# Design review: a minibinder for Roseateles glutathione-specific gamma-glutamylcyclotransferase

Target sequence: MSVVERLSEPESPPASAAPCDEAAAARSWQIRSRQLLEEHLQRVRGQDLHVFAYGSLIWRPDFDYEAHTLARVQGYHRALRMRSRVYRGTPELPGLVLALLSGGSCTGLVYRIGARRAEAVLRQVWEREMVTGAYQPRWLRCHPCQGSRSSSHPTLSALGFTLSRHSPNCSDVLDDAQMLSVLRHARGRAGSSMEYLERTVLSLRQHGLRDRELERLYALALKTGLGTALR

Starting binder, 85 residues: MSGRKKVSEYTEDELEDLVEASAAFFQSLDPGDPDARKLFDLADAAADAGDRARNLEFAKVNAEIMRERLPADDPELQEIERILE

Co-folded model of the target and the binder:
Amino acid sequence: MSVVERLSEPESPPASAAPCDEAAAARSWQIRSRQLLEEHLQRVRGQDLHVFAYGSLIWRPDFDYEAHTLARVQGYHRALRMRSRVYRGTPELPGLVLALLSGGSCTGLVYRIGARRAEAVLRQVWEREMVTGAYQPRWLRCHPCQGSRSSSHPTLSALGFTLSRHSPNCSDVLDDAQMLSVLRHARGRAGSSMEYLERTVLSLRQHGLRDRELERLYALALKTGLGTALR
Amino acid sequence: MSGRKKVSEYTEDELEDLVEASAAFFQSLDPGDPDARKLFDLADAAADAGDRARNLEFAKVNAEIMRERLPADDPELQEIERILE
Repeated sequence: MSVVERLSEPESPPASAAPCDEAAAARSWQIRSRQLLEEHLQRVRGQDLHVFAYGSLIWRPDFDYEAHTLARVQGYHRALRMRSRVYRGTPELPGLVLALLSGGSCTGLVYRIGARRAEAVLRQVWEREMVTGAYQPRWLRCHPCQGSRSSSHPTLSALGFTLSRHSPNCSDVLDDAQMLSVLRHARGRAGSSMEYLERTVLSLRQHGLRDRELERLYALALKTGLGTALR
Repeated sequence: MSGRKKVSEYTEDELEDLVEASAAFFQSLDPGDPDARKLFDLADAAADAGDRARNLEFAKVNAEIMRERLPADDPELQEIERILE
């Protein structure tokens, strides 16, 4: 497994053969994204940056950080709802990777980046997460925790990236048979969607996290013989 | 005549629209706000996408607080009301 694999996981839009209206919308979004980035850089100027990780940033942050802690975000949940057409699937048979969708709650990691590196790391995470325009940057209120028990530690404001259910990259809700079919058949440059699920579940466990839905799906997939026999 | 729908009468799209429309106001609430305690409990209990009843209750309680604190023409409140009707 190479470092480049995780840095290149965000889906890219199709080639610029799109109609004029779509190309103009993409340029407009790029201008807005740059304006948003500048606003975020001003906010972290001279301060530590916190980043909330719910998916691949947990296993492969790919930036220098000073510390991390478990934390809970209320109002968003982790879900295999982001279509992957290059790294965990193909355009003809997309895979699924994690997104943070509205509703519920999510326990993940908050990384603290010292003020000296905050601007550089913010740019790096932005380039990784904002390339397609599918994700929205948000300052999430995060509650440090130990398992399910709340903590007296102060809340943290951390940069996270959410997916709107209206994004064309957000999949429909799949039933178990449909999800198992994706896990069985979708493969991309980085491997299968099943390998992505296995790595995610195992990495969360290494941090003491058990995501109820991912554990359920992983157990179901193993029962149907989909395990990759991670060695 | 204007009773509230049961969770089974909502589509998955409607439930997801409700929680998404509720997000900005919910994120603006102070965690120590006693009027919002039920919302934070509902969000914690609804840890995944499959908890439709808790998501609907979350949106209903969120809308109750919004009605008390926001103008009736708030765009997100209007969207929530339209779906709940």

The site on this enzyme spans strands and loops around R72 to Y76, S102 to S105, R138 to H143 and S164 to H166. Binder helix 1 runs from target R165, which its acidic residues meet, to target Y76 and R141. Helix 2 lies against target Q74 and S105.

All structures and shifts in binding described here are computational predictions, unconfirmed by measurement. Each design is made from, and compared with, the best so far, called the template.

## Helix 1 and the following loop

The first design makes Q27H. Binder Q27 rests against target Y76 and hydrogen-bonds to the target's Q74 backbone and, through its own backbone, to R141. The change is expected to enhance affinity and enters the template. H27 bonds to the backbones of target Q74 and R141 while contacting Y76, L140 and R141. Its ring probably suits this spot by combining polar edges with a flat packing face.

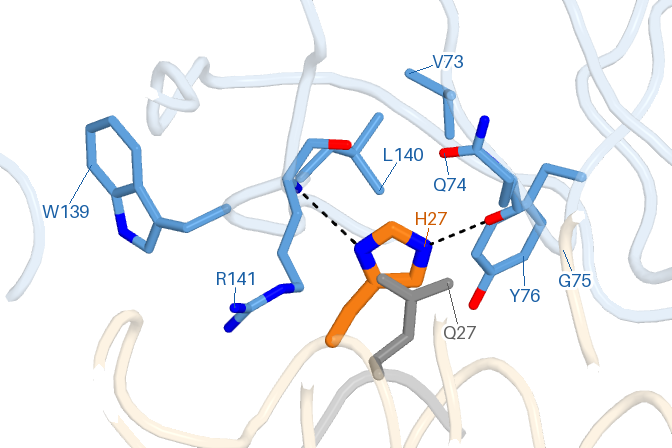
Q27H beside target Q74, Y76, L140 and R141, with the old side chain gray, the new one orange and target residues blue. Throughout, dashed lines are the polar contacts of just the one model drawn; the text goes by what most predictions agree on, which may be fewer bonds.

In A23Y+D30Y, the alanine being replaced sits against target G75 and Y76, and the aspartate's backbone bonds to target R141. The pair is predicted to be damaging. Y23 adds contact with target Q74 and Y30 keeps the backbone bond, but binder A47 and A49 lose target S105 and H77, respectively. Bulk at position 23 may push helix 2 away, though neither change is isolated.

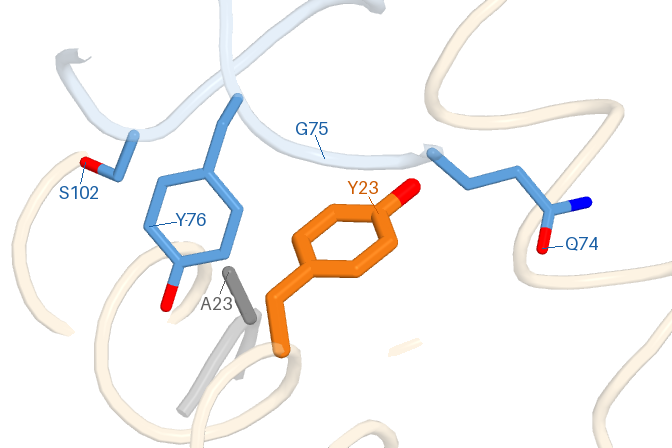
A23Y with target Q74, G75, Y76 and S102.

E16A+E20D shortens two glutamates: E16 forms a salt bridge with target R165, while E20 touches target S102 and hydrogen-bonds to S164. This design is expected to reduce affinity. A16 still touches R165 but cannot pair with its charge, and D20 no longer reaches S164. Either loss could be responsible.

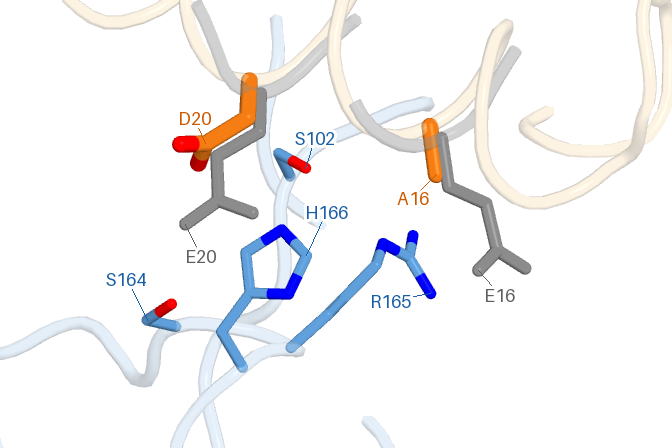
E16A+E20D with target S102, S164, R165 and H166.

E16W+D30Y replaces the same partner of target R165, along with the loop aspartate whose backbone bonds to target R141. The predicted result is severely damaging. The binder docks differently, with W16 against target R72, V73, Q74, S105 and H143, and Y30 just grazing target V173. Trading a charge pair for a large aromatic surface may favor the move, but the tyrosine could also contribute.

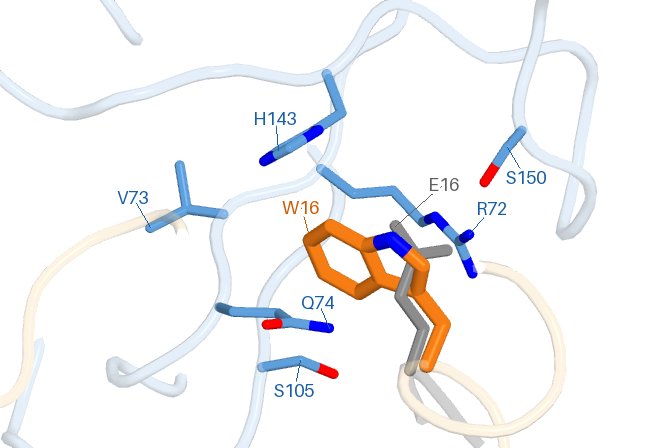
E16W with target R72, V73, Q74, S105 and H143, the old binder overlaid on the new pose.

## Helices 2 and 3, near target Q74 and G104

N55Y alters a helix 3 residue that only brushes target G103 and G104. It is expected to reduce affinity sharply. Y55 hydrogen-bonds to the G104 backbone, but the binder shifts, separating its A43 from target Q74 and breaking its A47 backbone bonds to target S105. The large ring seems to fit only at the expense of helix 2.

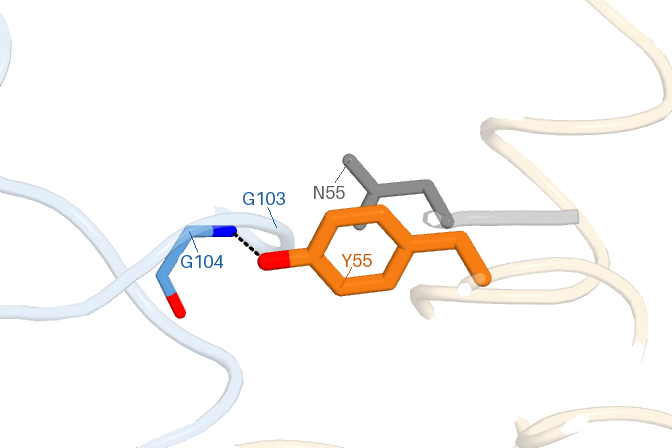
N55Y with target G103 and G104.

V19K+D44N changes a helix 1 valine lying against target S102 and a helix 2 aspartate bonded to target Q74. The pair is predicted to be tolerated, without gain, so the template stays. K19 meets target G103, and N44 keeps the Q74 bond, which needs no charge. The salt bridge to target R165 passes from binder E16 to D13 and D17, perhaps an even exchange.

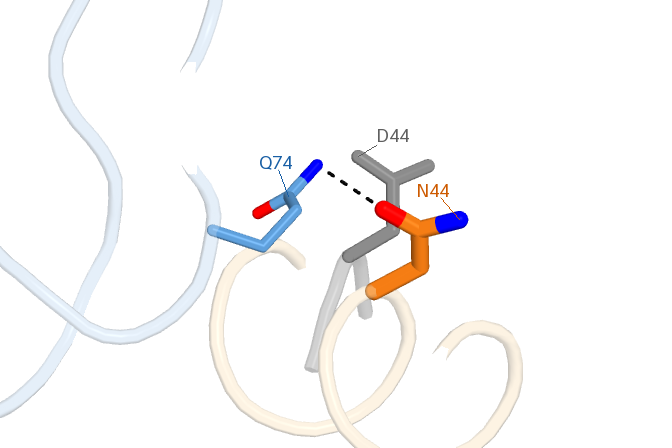
D44N with target Q74.

F40D+A44 is not the only arrangement helix 2 can take: in F40D+D44A, the residues replaced are a phenylalanine contacting target Q74 and H143 and the aspartate bonded to Q74. This design is predicted to be advantageous and becomes the template. D40 forms a salt bridge with target R141, A44 scarcely reaches Q74, and binder L29 and D30 lose their backbone bonds to R141. The new charge pair plausibly outweighs the losses, although neither change is tested alone.

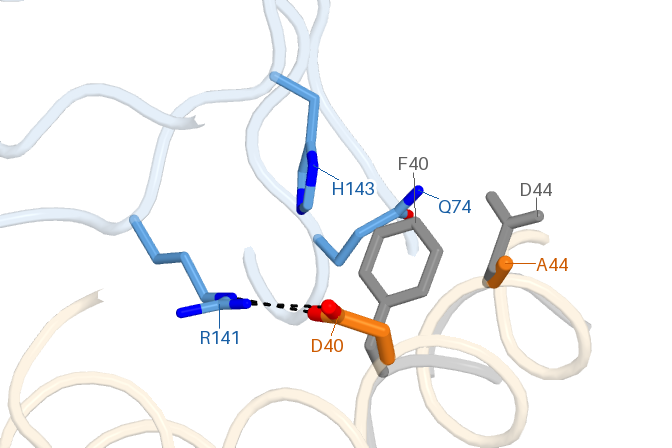
F40D+D44A with target Q74, R141 and H143.

## From target R141 across to S105

In F26S+A47F, the original F26 leans on target R141, and A47 bonds to target S105 through its backbone. Predicted affinity is essentially unchanged, and neither change is kept. S26 hydrogen-bonds to R141, while F47 lies against S105 without the backbone bonds. One position trades packing for hydrogen bonding and the other does the reverse, so the effects may cancel.

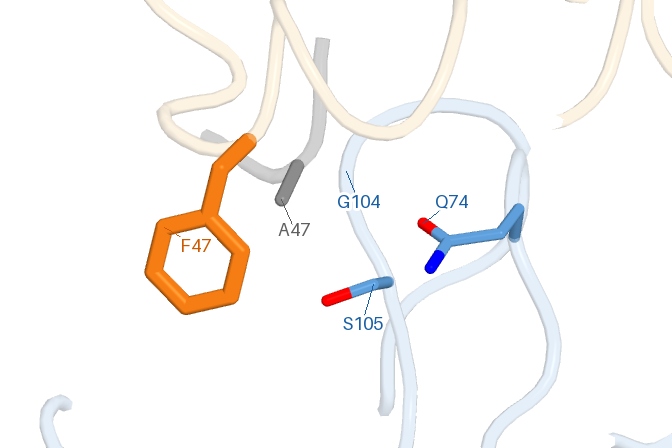
A47F with target Q74, G104 and S105.

D30P changes a loop residue in only marginal contact with target R141. It is predicted to be highly damaging. P30 is similarly peripheral, but the binder shifts and the backbone bond to R141 moves from binder P31 to L29. The contacts explain little; proline may restrict the loop to a shape that misaligns the helices.

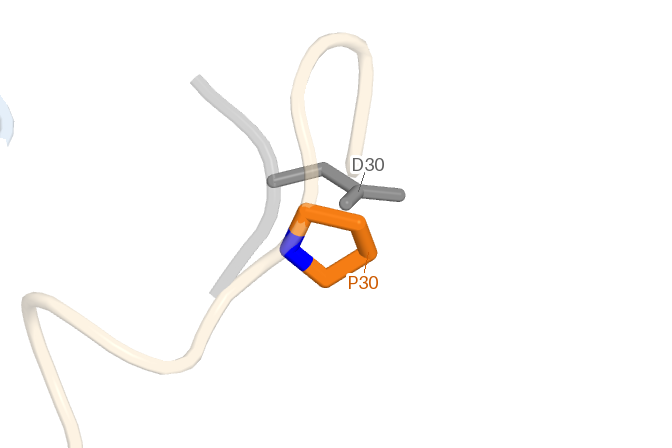
D30P, with no target residue near enough to be drawn.

A24P+A47F replaces an alanine at the fringe of target Y76 and R138, plus the one bonded to target S105. The design is predicted to be tolerated but no better, leaving the template in place. P24 skims R138, and F47 now lies on target Q74, G75 and G104. Binder E20 and D48 gain hydrogen bonds to target S102 and Q74, respectively, while binder A23 loses G75. Proline strain within helix 1 may offset the gains.

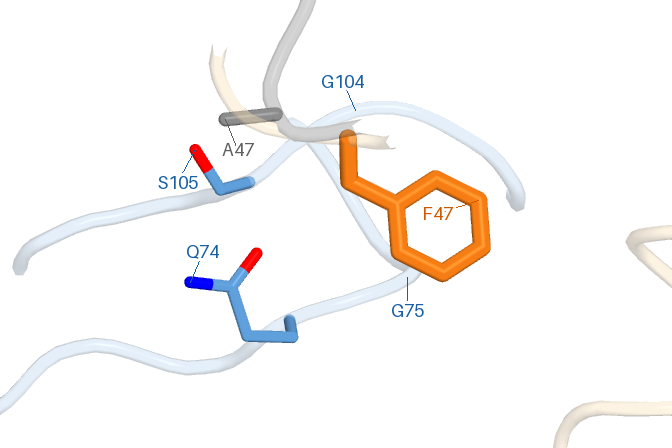
A47F with target Q74, G75, G104 and S105.

## The middle of helix 1

A24F enlarges the alanine that lightly touches target Y76 and R138. It is expected to reduce affinity. F24 settles against R138, and the binder loop gains contacts with target R141 and T155. These additions do not explain the decline, a reminder that more contact need not mean a better fit.

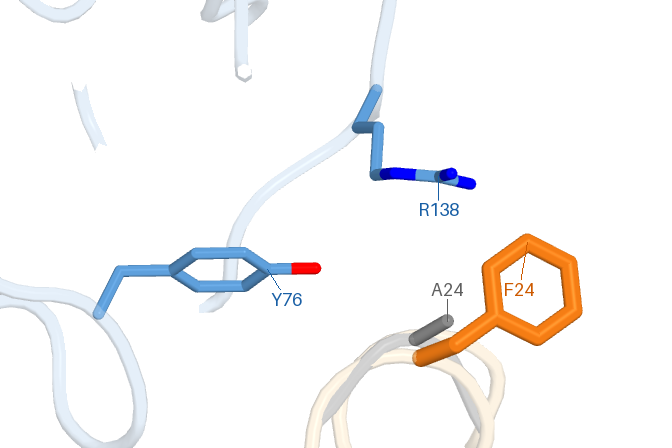
A24F with target Y76 and R138.

A23I puts a branched side chain where alanine meets target G75 and Y76. The prediction is that it is damaging. I23 touches the same residues, while the backbone bond to target R141 passes from binder P31 to D30. Together with the design containing A23Y, this suggests that the helix passes too close to G75 to benefit from extra bulk.

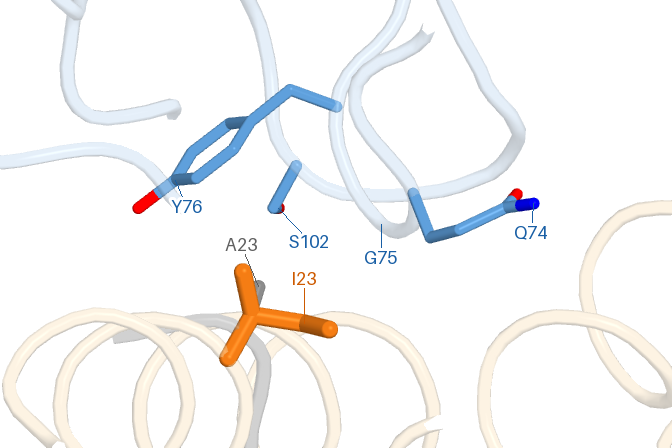
A23I with target Q74, G75, Y76 and S102.

## Helix 2 and the target's glycine patch

E16D+A47F shortens the glutamate paired with target R165 and replaces the alanine bonded to target S105. It is expected to enhance affinity, and both changes join the template. D16 keeps the salt bridge, and F47 covers target Q74, G75, G103 and G104. Binder D48 gains hydrogen bonds to target Q74 and S105, as does binder E20 to target S102. Glycines leave backbone exposed, which likely suits a flat ring. Still, A47F brings no net gain with its earlier partners, so the credit belongs to the pair.

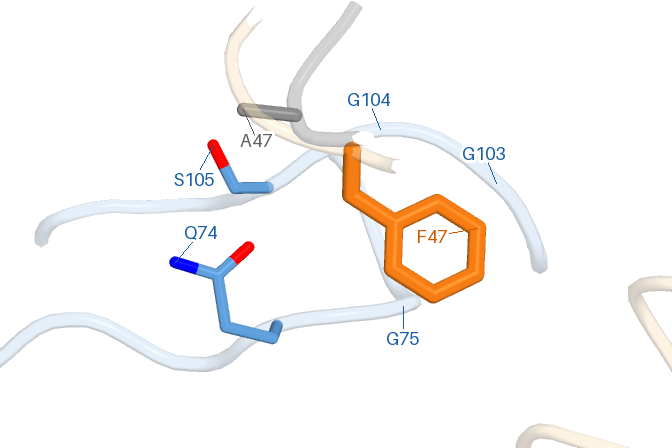
A47F with target Q74, G75, G103, G104 and S105.

A44L extends a residue that hardly meets target Q74. It is predicted to be tolerated, with no advantage, and is not kept. L44 remains at the edge of Q74, and binder P31 picks up target S157. Position 44 appears to contribute little direct contact here.

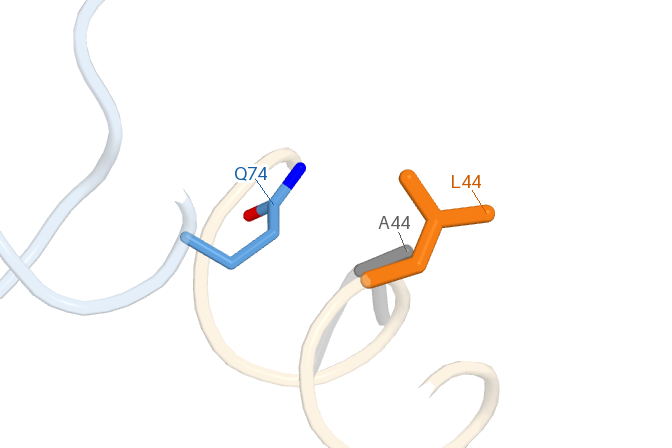
A44L with target Q74.

F26Y+F47L changes the ring against target R141 and the ring covering target Q74 and the glycines. The combination is expected to reduce affinity. Y26 adds hydrogen bonds to target Q74 and H143, but L47 touches only target G104 and S105. The binder's D48 bonds disappear, along with its E20 bond to target S102. Losing the flat ring is a plausible cause, though F26Y cannot be excluded.

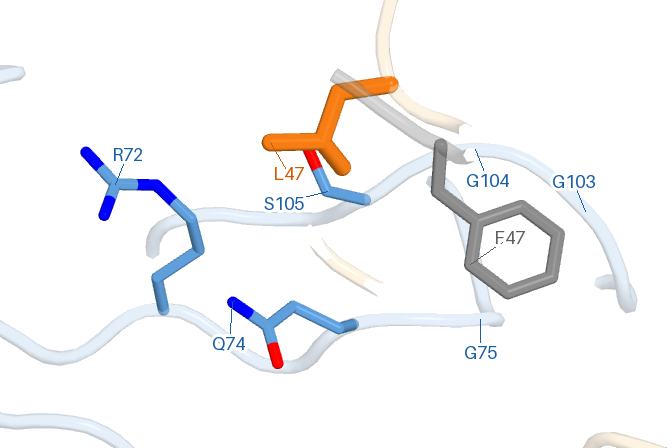
F47L with target R72, Q74, G75, G103, G104 and S105.

## The whole interface

The best design carries E16D+Q27H+F40D+D44A+A47F. Its interface is modelled with confidence, and together the changes are expected to enhance affinity greatly over the start.

Final binder: MSGRKKVSEYTEDELDDLVEASAAFFHSLDPGDPDARKLDDLAAAAFDAGDRARNLEFAKVNAEIMRERLPADDPELQEIERILE

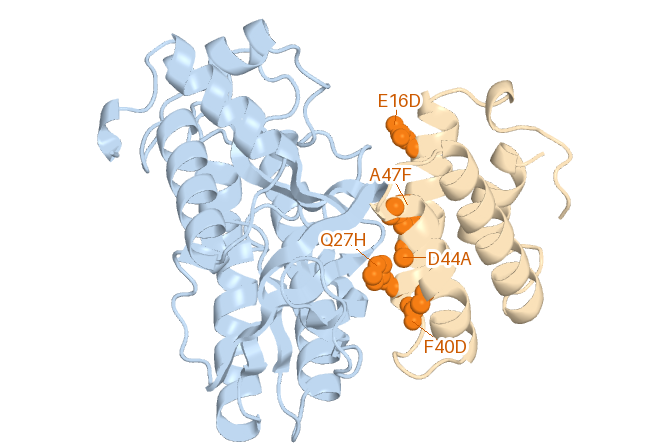
The final complex, with the target pale blue, the binder pale orange and side chains that differ from the start as orange spheres.

On binder helix 1, the predictions favor an acid at position 16 for target R165, a glutamate at 20 long enough to reach target S164, and a histidine at 27 bridging the target's Q74 and R141 backbones. On helix 2, they favor an acid at 40 facing target R141, a flat aromatic at 47 over the target's glycines, and D48 bonding to target Q74 and S105. Of these, only H27 is supported by an isolated change. Binder position 44 is permissive.

The predictions disfavor larger side chains at binder positions 23 and 24, proline at 30 and tyrosine at 55. Designs that remove the charge at 16 or put tyrosine at 30 also fare worse, always alongside another change. Above all, the predictions favor preserving how the helices sit on the target, since every steep decline comes with a displaced binder.